# Fitting a nanobody to a strand of an N-acetyltransferase domain

The surface covered by this nanobody centred on a β-strand of its target, an N-acetyltransferase domain-containing protein, and extended to neighbouring strands, loops and a helix. The nanobody's CDR3 loop paired with that strand, backbone to backbone. All structures here were computer models, and the effects on binding were predicted from them rather than measured.

Target sequence: MSLLTLLRPATVQDCKDIFKVHLHSVQYTCILSYNEHALKVWEGLLNTESYLPTISDPDKALWVAEYKGNIQGFFQIDCQEAQLDALYVHPLFHNLGLGTALLHQAETIAHKSGLSFLKLYASLNSVPFYLLNRYESLGSAVLQLDPSIKIKCELMRKHL

Starting nanobody: QVQLQESGGGLVQAGGSLRLTCALSERVSSSYILGWFRQPPGKEREFVASLFVNNGKTHYTDSVKGRFTISRDNAENTLYLQMNSLKTEDTAVYYCAAQKIFRADENDWFQYWGQGTQVTVSS

Folding the sequences together gives this model.
Amino acid sequence: MSLLTLLRPATVQDCKDIFKVHLHSVQYTCILSYNEHALKVWEGLLNTESYLPTISDPDKALWVAEYKGNIQGFFQIDCQEAQLDALYVHPLFHNLGLGTALLHQAETIAHKSGLSFLKLYASLNSVPFYLLNRYESLGSAVLQLDPSIKIKCELMRKHL
Amino acid sequence: QVQLQESGGGLVQAGGSLRLTCALSERVSSSYILGWFRQPPGKEREFVASLFVNNGKTHYTDSVKGRFTISRDNAENTLYLQMNSLKTEDTAVYYCAAQKIFRADENDWFQYWGQGTQVTVSS
Repeated sequence: MSLLTLLRPATVQDCKDIFKVHLHSVQYTCILSYNEHALKVWEGLLNTESYLPTISDPDKALWVAEYKGNIQGFFQIDCQEAQLDALYVHPLFHNLGLGTALLHQAETIAHKSGLSFLKLYASLNSVPFYLLNRYESLGSAVLQLDPSIKIKCELMRKHL
Repeated sequence: QVQLQESGGGLVQAGGSLRLTCALSERVSSSYILGWFRQPPGKEREFVASLFVNNGKTHYTDSVKGRFTISRDNAENTLYLQMNSLKTEDTAVYYCAAQKIFRADENDWFQYWGQGTQVTVSS
């Protein structure tokens, strides 16, 4: 029978589940591209409360993907920066189309907000996903995790 | 792009306190890291303290831990460095700096810098 995937705006009650998806993605997906010490520092930057300001900000959007009734993916966009700030699918739920569905929804919101492009800083492990979705690479970039640790990423952009 | 201007430097006696102020030309978003650096006489510029806007976490170089406090006032677009228990080795030109958490790889770790303010600690 058909699988049920629901995309909807996040509510304040979703923050713990969003945090779980985010944390597990850093822990278990990004380890393929980054060393364990950097990932531990990255994990320390995440917290449940960081999503609350986004939910209430009219220039931002935070959406979740429910798969069989449970949150297994999310994205966050910043329309003032024309930027996809985050898009993650729980590692155990990859290859079910959730990432593509989330990305298309984010692009729809961005386009309806008047944006002519959407940019993002892709983790190295996610670059193939964005290339398949017609993002172009604009060059190497970094995420600064603390004063002594940075990790490589890729600045990417798509015209909407 | 953000512009930064330091103030509050001056001459202070060892053991004294001084508060540096950095005016930012605009409010910075959660995607920024703010920081203080210093250049002692005849030495390379060195890290003093940083603050991640997104979660408020701070970092300090070992020689200033417990004596210096970095903070900001979002309403005033202002970054502070409270310096207590000053020592003669704290004498330096102090710079505030800002960068986006995500940035192009070819830069030093801070993109935007102030002009600096002199702090002189006398014995």

Numbering is sequential along each chain and follows no antibody scheme. Every mutation was in the binder, and each candidate was built on, and compared with, the best design so far.

## CDR3 along the strand, and CDR2 beside it

Ile101Arg replaced a residue that lay against target Leu143 and formed a backbone hydrogen bond with target Gln144. According to the prediction, it made the binder better at holding the target, and it was kept. Arginine preserved both interactions, while binder Phe52 lost touch with target Leu45, so the contacts did not explain the gain.

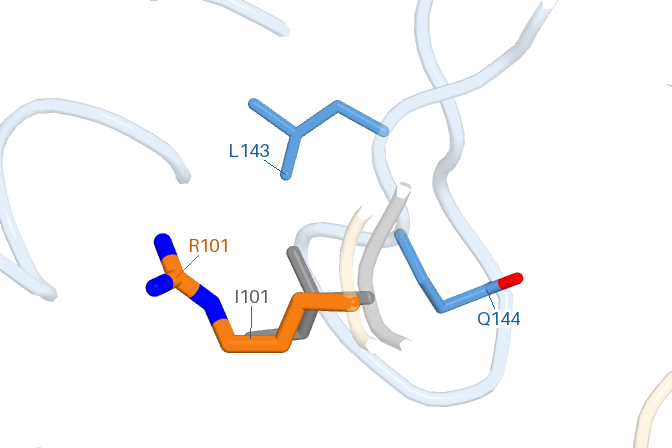
Ile101Arg beside target Leu143 and Gln144, with the old side chain gray, the new one orange and target residues blue. Only one of the repeated predictions is pictured each time, with dashes for its possible hydrogen bonds; the discussion ignores those that don't recur across predictions.

Arg103Glu + Asp105Asn changed two residues resting on target Val142. Arg103 also hydrogen-bonded to that valine's backbone and to target Gln144, and sat near the like-charged target Lys150. Adding the pair greatly loosened the predicted grip. No reliable pose emerged, although removing the charge repulsion might have seemed helpful.

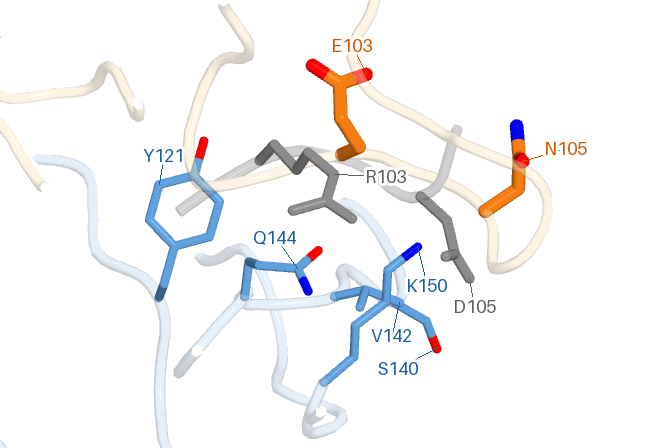
Arg103Glu + Asp105Asn with target Tyr121, Ser140, Val142, Gln144 and Lys150.

Phe52Tyr + Arg103Phe + Trp109Tyr altered the same arginine and two aromatics: Phe52 touched target Leu145 and Asp146, and Trp109 touched target Gln144 and Pro147. The computed result was a probable large impairment. The binder's placement became uncertain, and no single mutation could be blamed.

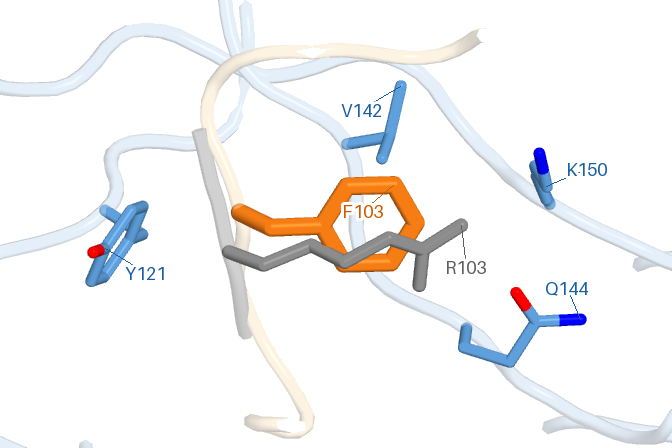
Arg103Phe with target Tyr121, Val142, Gln144 and Lys150.

Phe52Glu + Lys57Ile + Ala104Gly changed that phenylalanine, a lysine lying on target Leu45 and an alanine grazing target Ser140 and Ala141. This candidate was likely a major setback. Without a dependable model of the complex, the cause stayed unresolved.

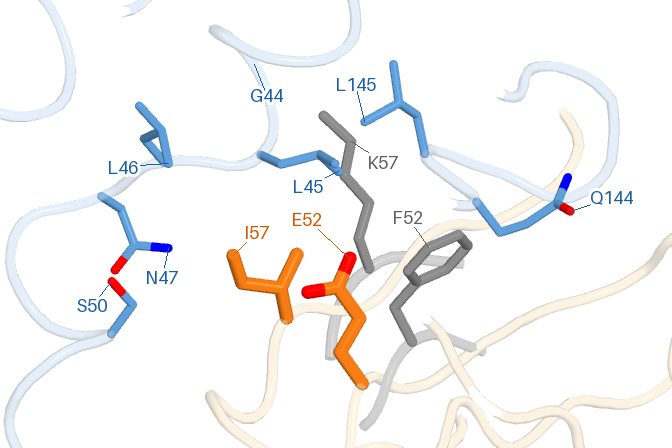
Phe52Glu + Lys57Ile with target residues including Gly44, Leu45, Gln144 and Leu145.

Arg103Pro changed only the arginine bonded to target Val142 and Gln144. It sharply weakened predicted binding and left no convincing pose. Proline lacks an amide hydrogen and constrains the backbone, so it probably disrupted the strand pairing.

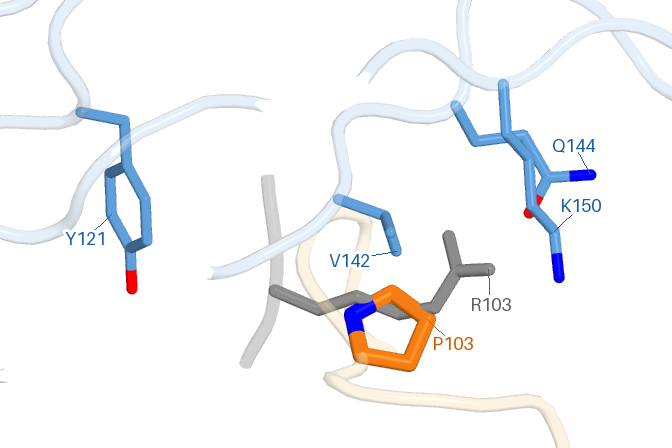
Arg103Pro with target Tyr121, Val142, Gln144 and Lys150.

Phe52Tyr + Asn55Asp + Asp105Pro altered the ring on target Leu145 and Asp146, an asparagine hydrogen-bonded to the backbone of target Leu45, and the aspartate on target Val142. In modelled binding, this variant was impaired. It could not be placed with confidence, and the three effects were inseparable.

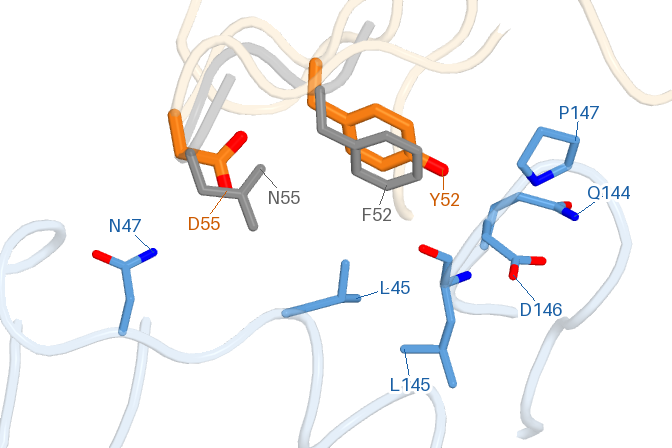
Phe52Tyr + Asn55Asp with target residues including Leu45, Leu145 and Asp146.

## The surfaces flanking the strand

Ser31Tyr + Phe102Tyr + Arg103His changed a CDR1 serine with no stable contact, a ring seated on target Tyr121, Leu143 and Cys153, and the strand-pairing arginine. The prediction had this candidate holding the target better, and it became the best design so far. Tyr31 hydrogen-bonded to target Asp78 and Asp85 and lay against target Glu81, while Tyr102 kept the old ring's contacts. His103 retained the bonds to the strand without arginine's positive charge near target Lys150. Both the added contacts and the reduced repulsion may have helped, but neither was tested alone.

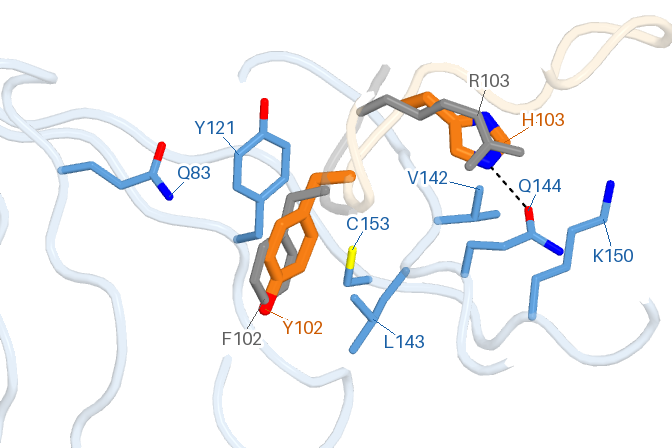
Phe102Tyr + Arg103His with target residues including Tyr121, Val142, Leu143, Gln144, Lys150 and Cys153.

Asn54Ile changed a CDR2 residue with no lasting target contact. Grafting it onto the best design so far left the predicted grip about the same, and it was not kept. Isoleucine found no partner either, and binder Lys57 lost its contact with target Leu45.

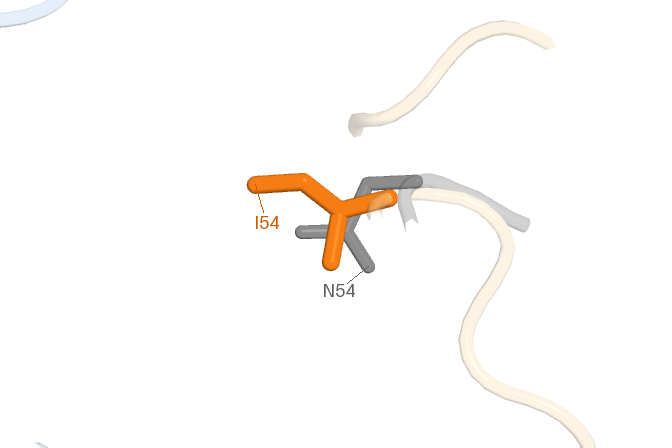
Asn54Ile, with no target residue close enough to draw.

Tyr31Phe + Tyr102Ser + Asp105Arg removed the hydroxyl facing target Asp78 and Asp85, the ring on target Tyr121, and an acid now salt-bridged to target Lys150. A severe impairment was the probable outcome, and no trustworthy pose was found. Lost hydrogen bonds, lost packing and charge repulsion were all plausible causes.

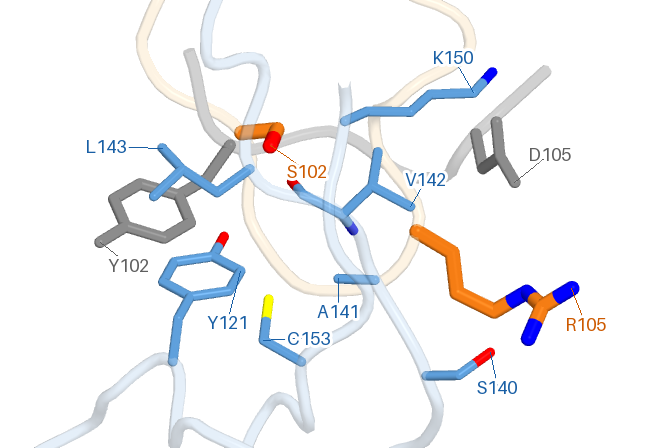
Tyr102Ser + Asp105Arg laid onto the earlier design's pose, with target residues including Tyr121, Leu143, Lys150 and Cys153.

## CDR2 between helix and strand

Asn55His replaced the asparagine bonded to the backbone of target Leu45. It was likely an improvement and was carried forward. Histidine packed against that leucine instead, and binder Phe52 gained contact with target Gln144. The ring perhaps covered the leucine better than a small amide could.

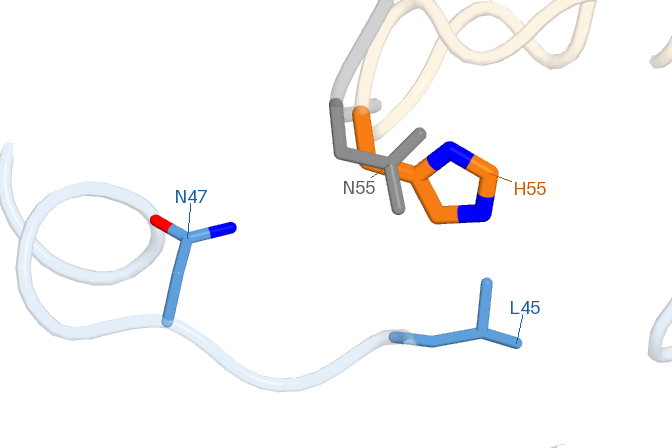
Asn55His with target Leu45 and Asn47.

Phe52Asp exchanged the ring spanning target Gln144, Leu145 and Asp146 for a short acid. This greatly weakened computed binding. Aspartate made no consistent contact, probably because it lacked the ring's reach and brought negative charge near target Asp146.

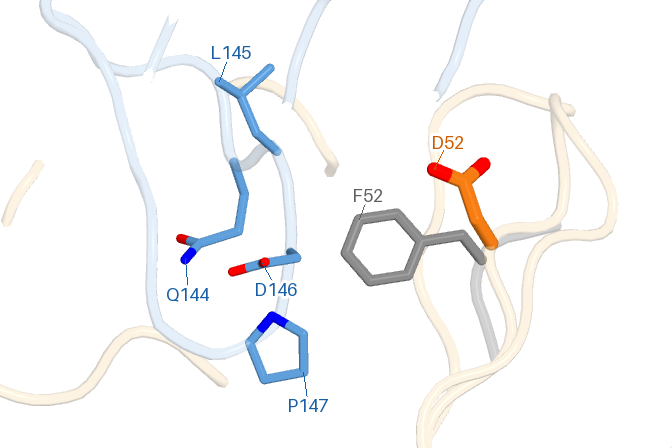
Phe52Asp with target Gln144, Leu145, Asp146 and Pro147.

His55Thr shortened the side chain resting on target Leu45. As for predicted binding, the variant was impaired. Threonine only brushed the leucine, suggesting that histidine's broader surface mattered.

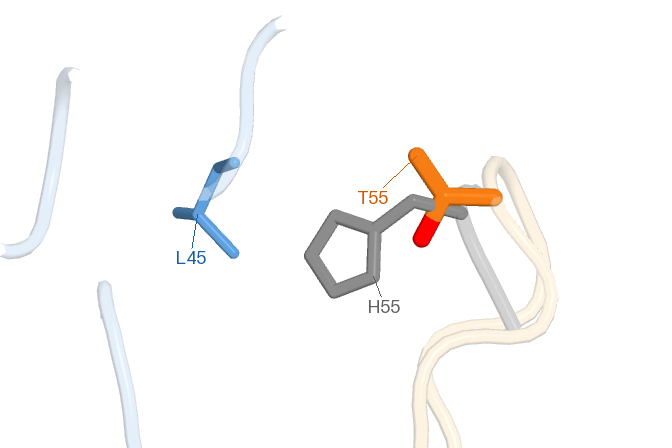
His55Thr with target Leu45.

Val28Ile + His55Asn + His103Tyr changed a valine with no regular contact, the histidine on target Leu45, and the histidine bonded to target Val142 and Gln144. By the prediction, the binder became worse at holding the target. Ile28 found no partner and Tyr103 preserved the strand contacts, but Asn55 only grazed the leucine, and binder Asp105 lost its salt bridge to target Lys150. Either loss could have contributed.

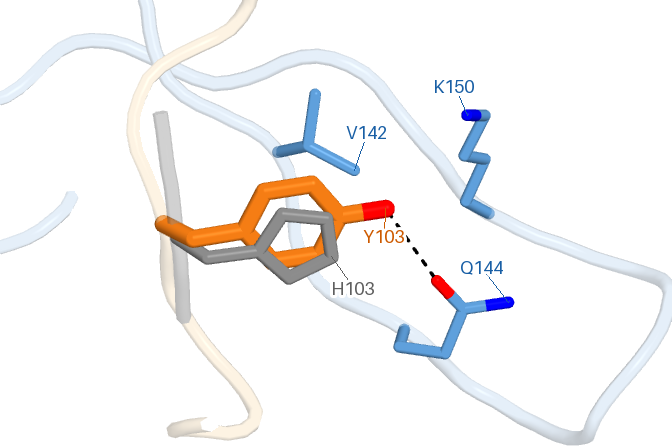
His103Tyr with target Val142, Gln144 and Lys150.

## From target Leu143 to Pro147

Arg101Tyr replaced a residue that by now held only its backbone bond to target Gln144. Introducing it loosened the modelled grip considerably. Tyrosine kept the bond and added packing against target Leu143, so the contacts did not account for the drop.

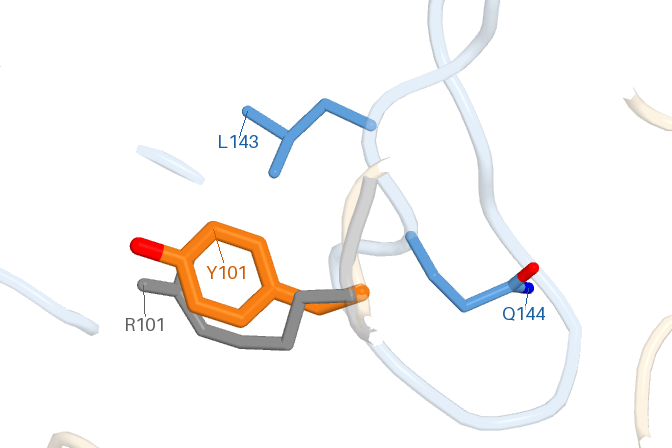
Arg101Tyr with target Leu143 and Gln144.

Val53Leu + Arg101Leu changed the same arginine and a valine with no persistent target contact. The pair was a probable improvement, and both mutations were kept. Leu53 still had no steady partner, while Leu101 retained the backbone bond and settled against target Leu143. Binder Phe52 also reached target Pro147. A hydrophobic fit between the leucines was a plausible benefit, though neither mutation was isolated.

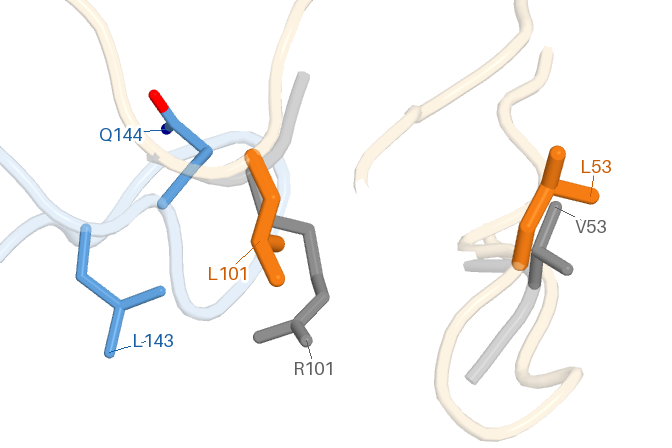
Val53Leu + Arg101Leu with target Leu143 and Gln144.

Ile33Asp placed an acid where isoleucine had leaned on target Gln144. It markedly weakened predicted binding. Aspartate scarcely reached the glutamine, which binder Leu101 now touched, and binder Asp105 lost its packing against target Lys150. A short, charged side chain was probably a poor substitute for nonpolar cover.

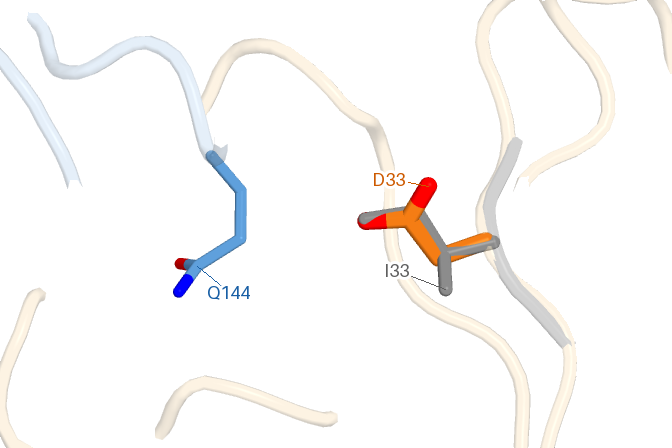
Ile33Asp with target Gln144.

Tyr102Glu replaced the ring seated on target Tyr121, Leu143 and Cys153. In computed binding, this variant was heavily impaired. Glutamate no longer reached the cysteine, binder Leu101 left target Leu143, and binder Trp109 stopped packing against target Gln144 and Pro147. A charge on this largely nonpolar patch may have unsettled much of CDR3.

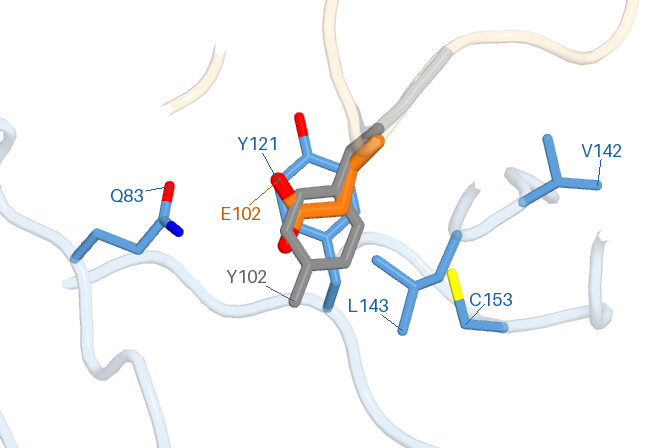
Tyr102Glu with target Gln83, Tyr121, Val142, Leu143 and Cys153.

His59Trp enlarged a ring lying against target Asp146 and Pro147. According to the prediction, the binder held the target about as well as before, and the mutation was not kept. Tryptophan touched the same residues, so its extra bulk apparently added little.

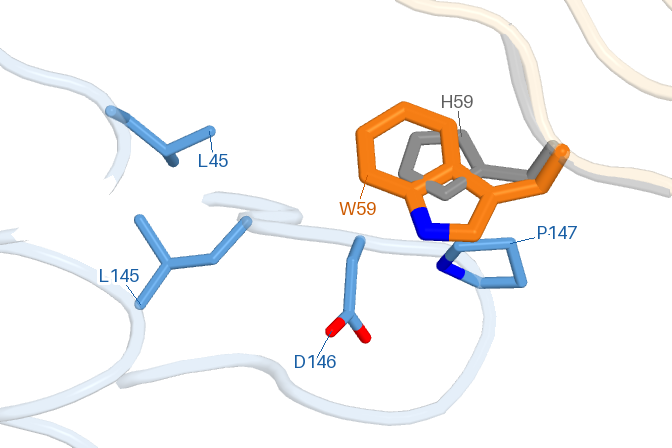
His59Trp with target Leu45, Leu145, Asp146 and Pro147.

## The whole interface

The best design overall carried Ser31Tyr + Val53Leu + Asn55His + Ile101Leu + Phe102Tyr + Arg103His. It was predicted to bind far better than the starting nanobody, with a confidently modelled interface.

Final nanobody: QVQLQESGGGLVQAGGSLRLTCALSERVSSYYILGWFRQPPGKEREFVASLFLNHGKTHYTDSVKGRFTISRDNAENTLYLQMNSLKTEDTAVYYCAAQKLYHADENDWFQYWGQGTQVTVSS

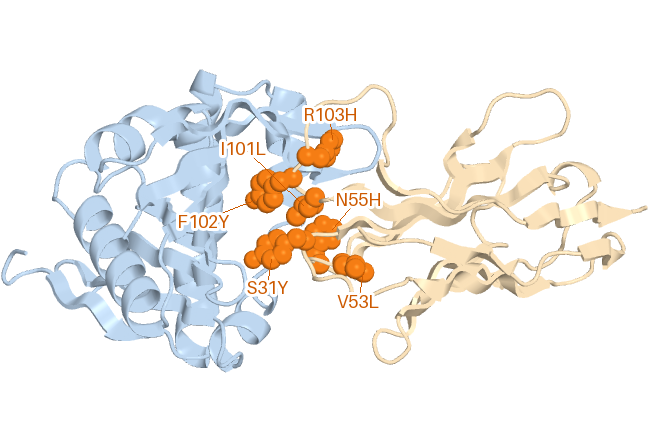
The final complex, with the target pale blue, the binder pale orange and side chains that differ from the start as orange spheres.

The predictions favored a binder whose backbone at positions 101 and 103 paired with target Gln144 and Val142. The best combination had leucine at 101, an aromatic ring at 102 on the nonpolar patch, histidine at 103, and aspartate at 105 opposite target Lys150.

Around that core, they favored nonpolar Ile33 and aromatic Phe52 over the strand, His55 against the helix and, within a combined change, Tyr31 donating into the target's acidic patch. Binder Phe47, His59 and Trp109 covered target Pro147.

The clearest things to avoid were acids at binder positions 33, 52 and 102, proline at 103 and tyrosine at 101, followed by threonine at 55. Extra hydrophobic bulk at 54 or 59 brought no predicted benefit.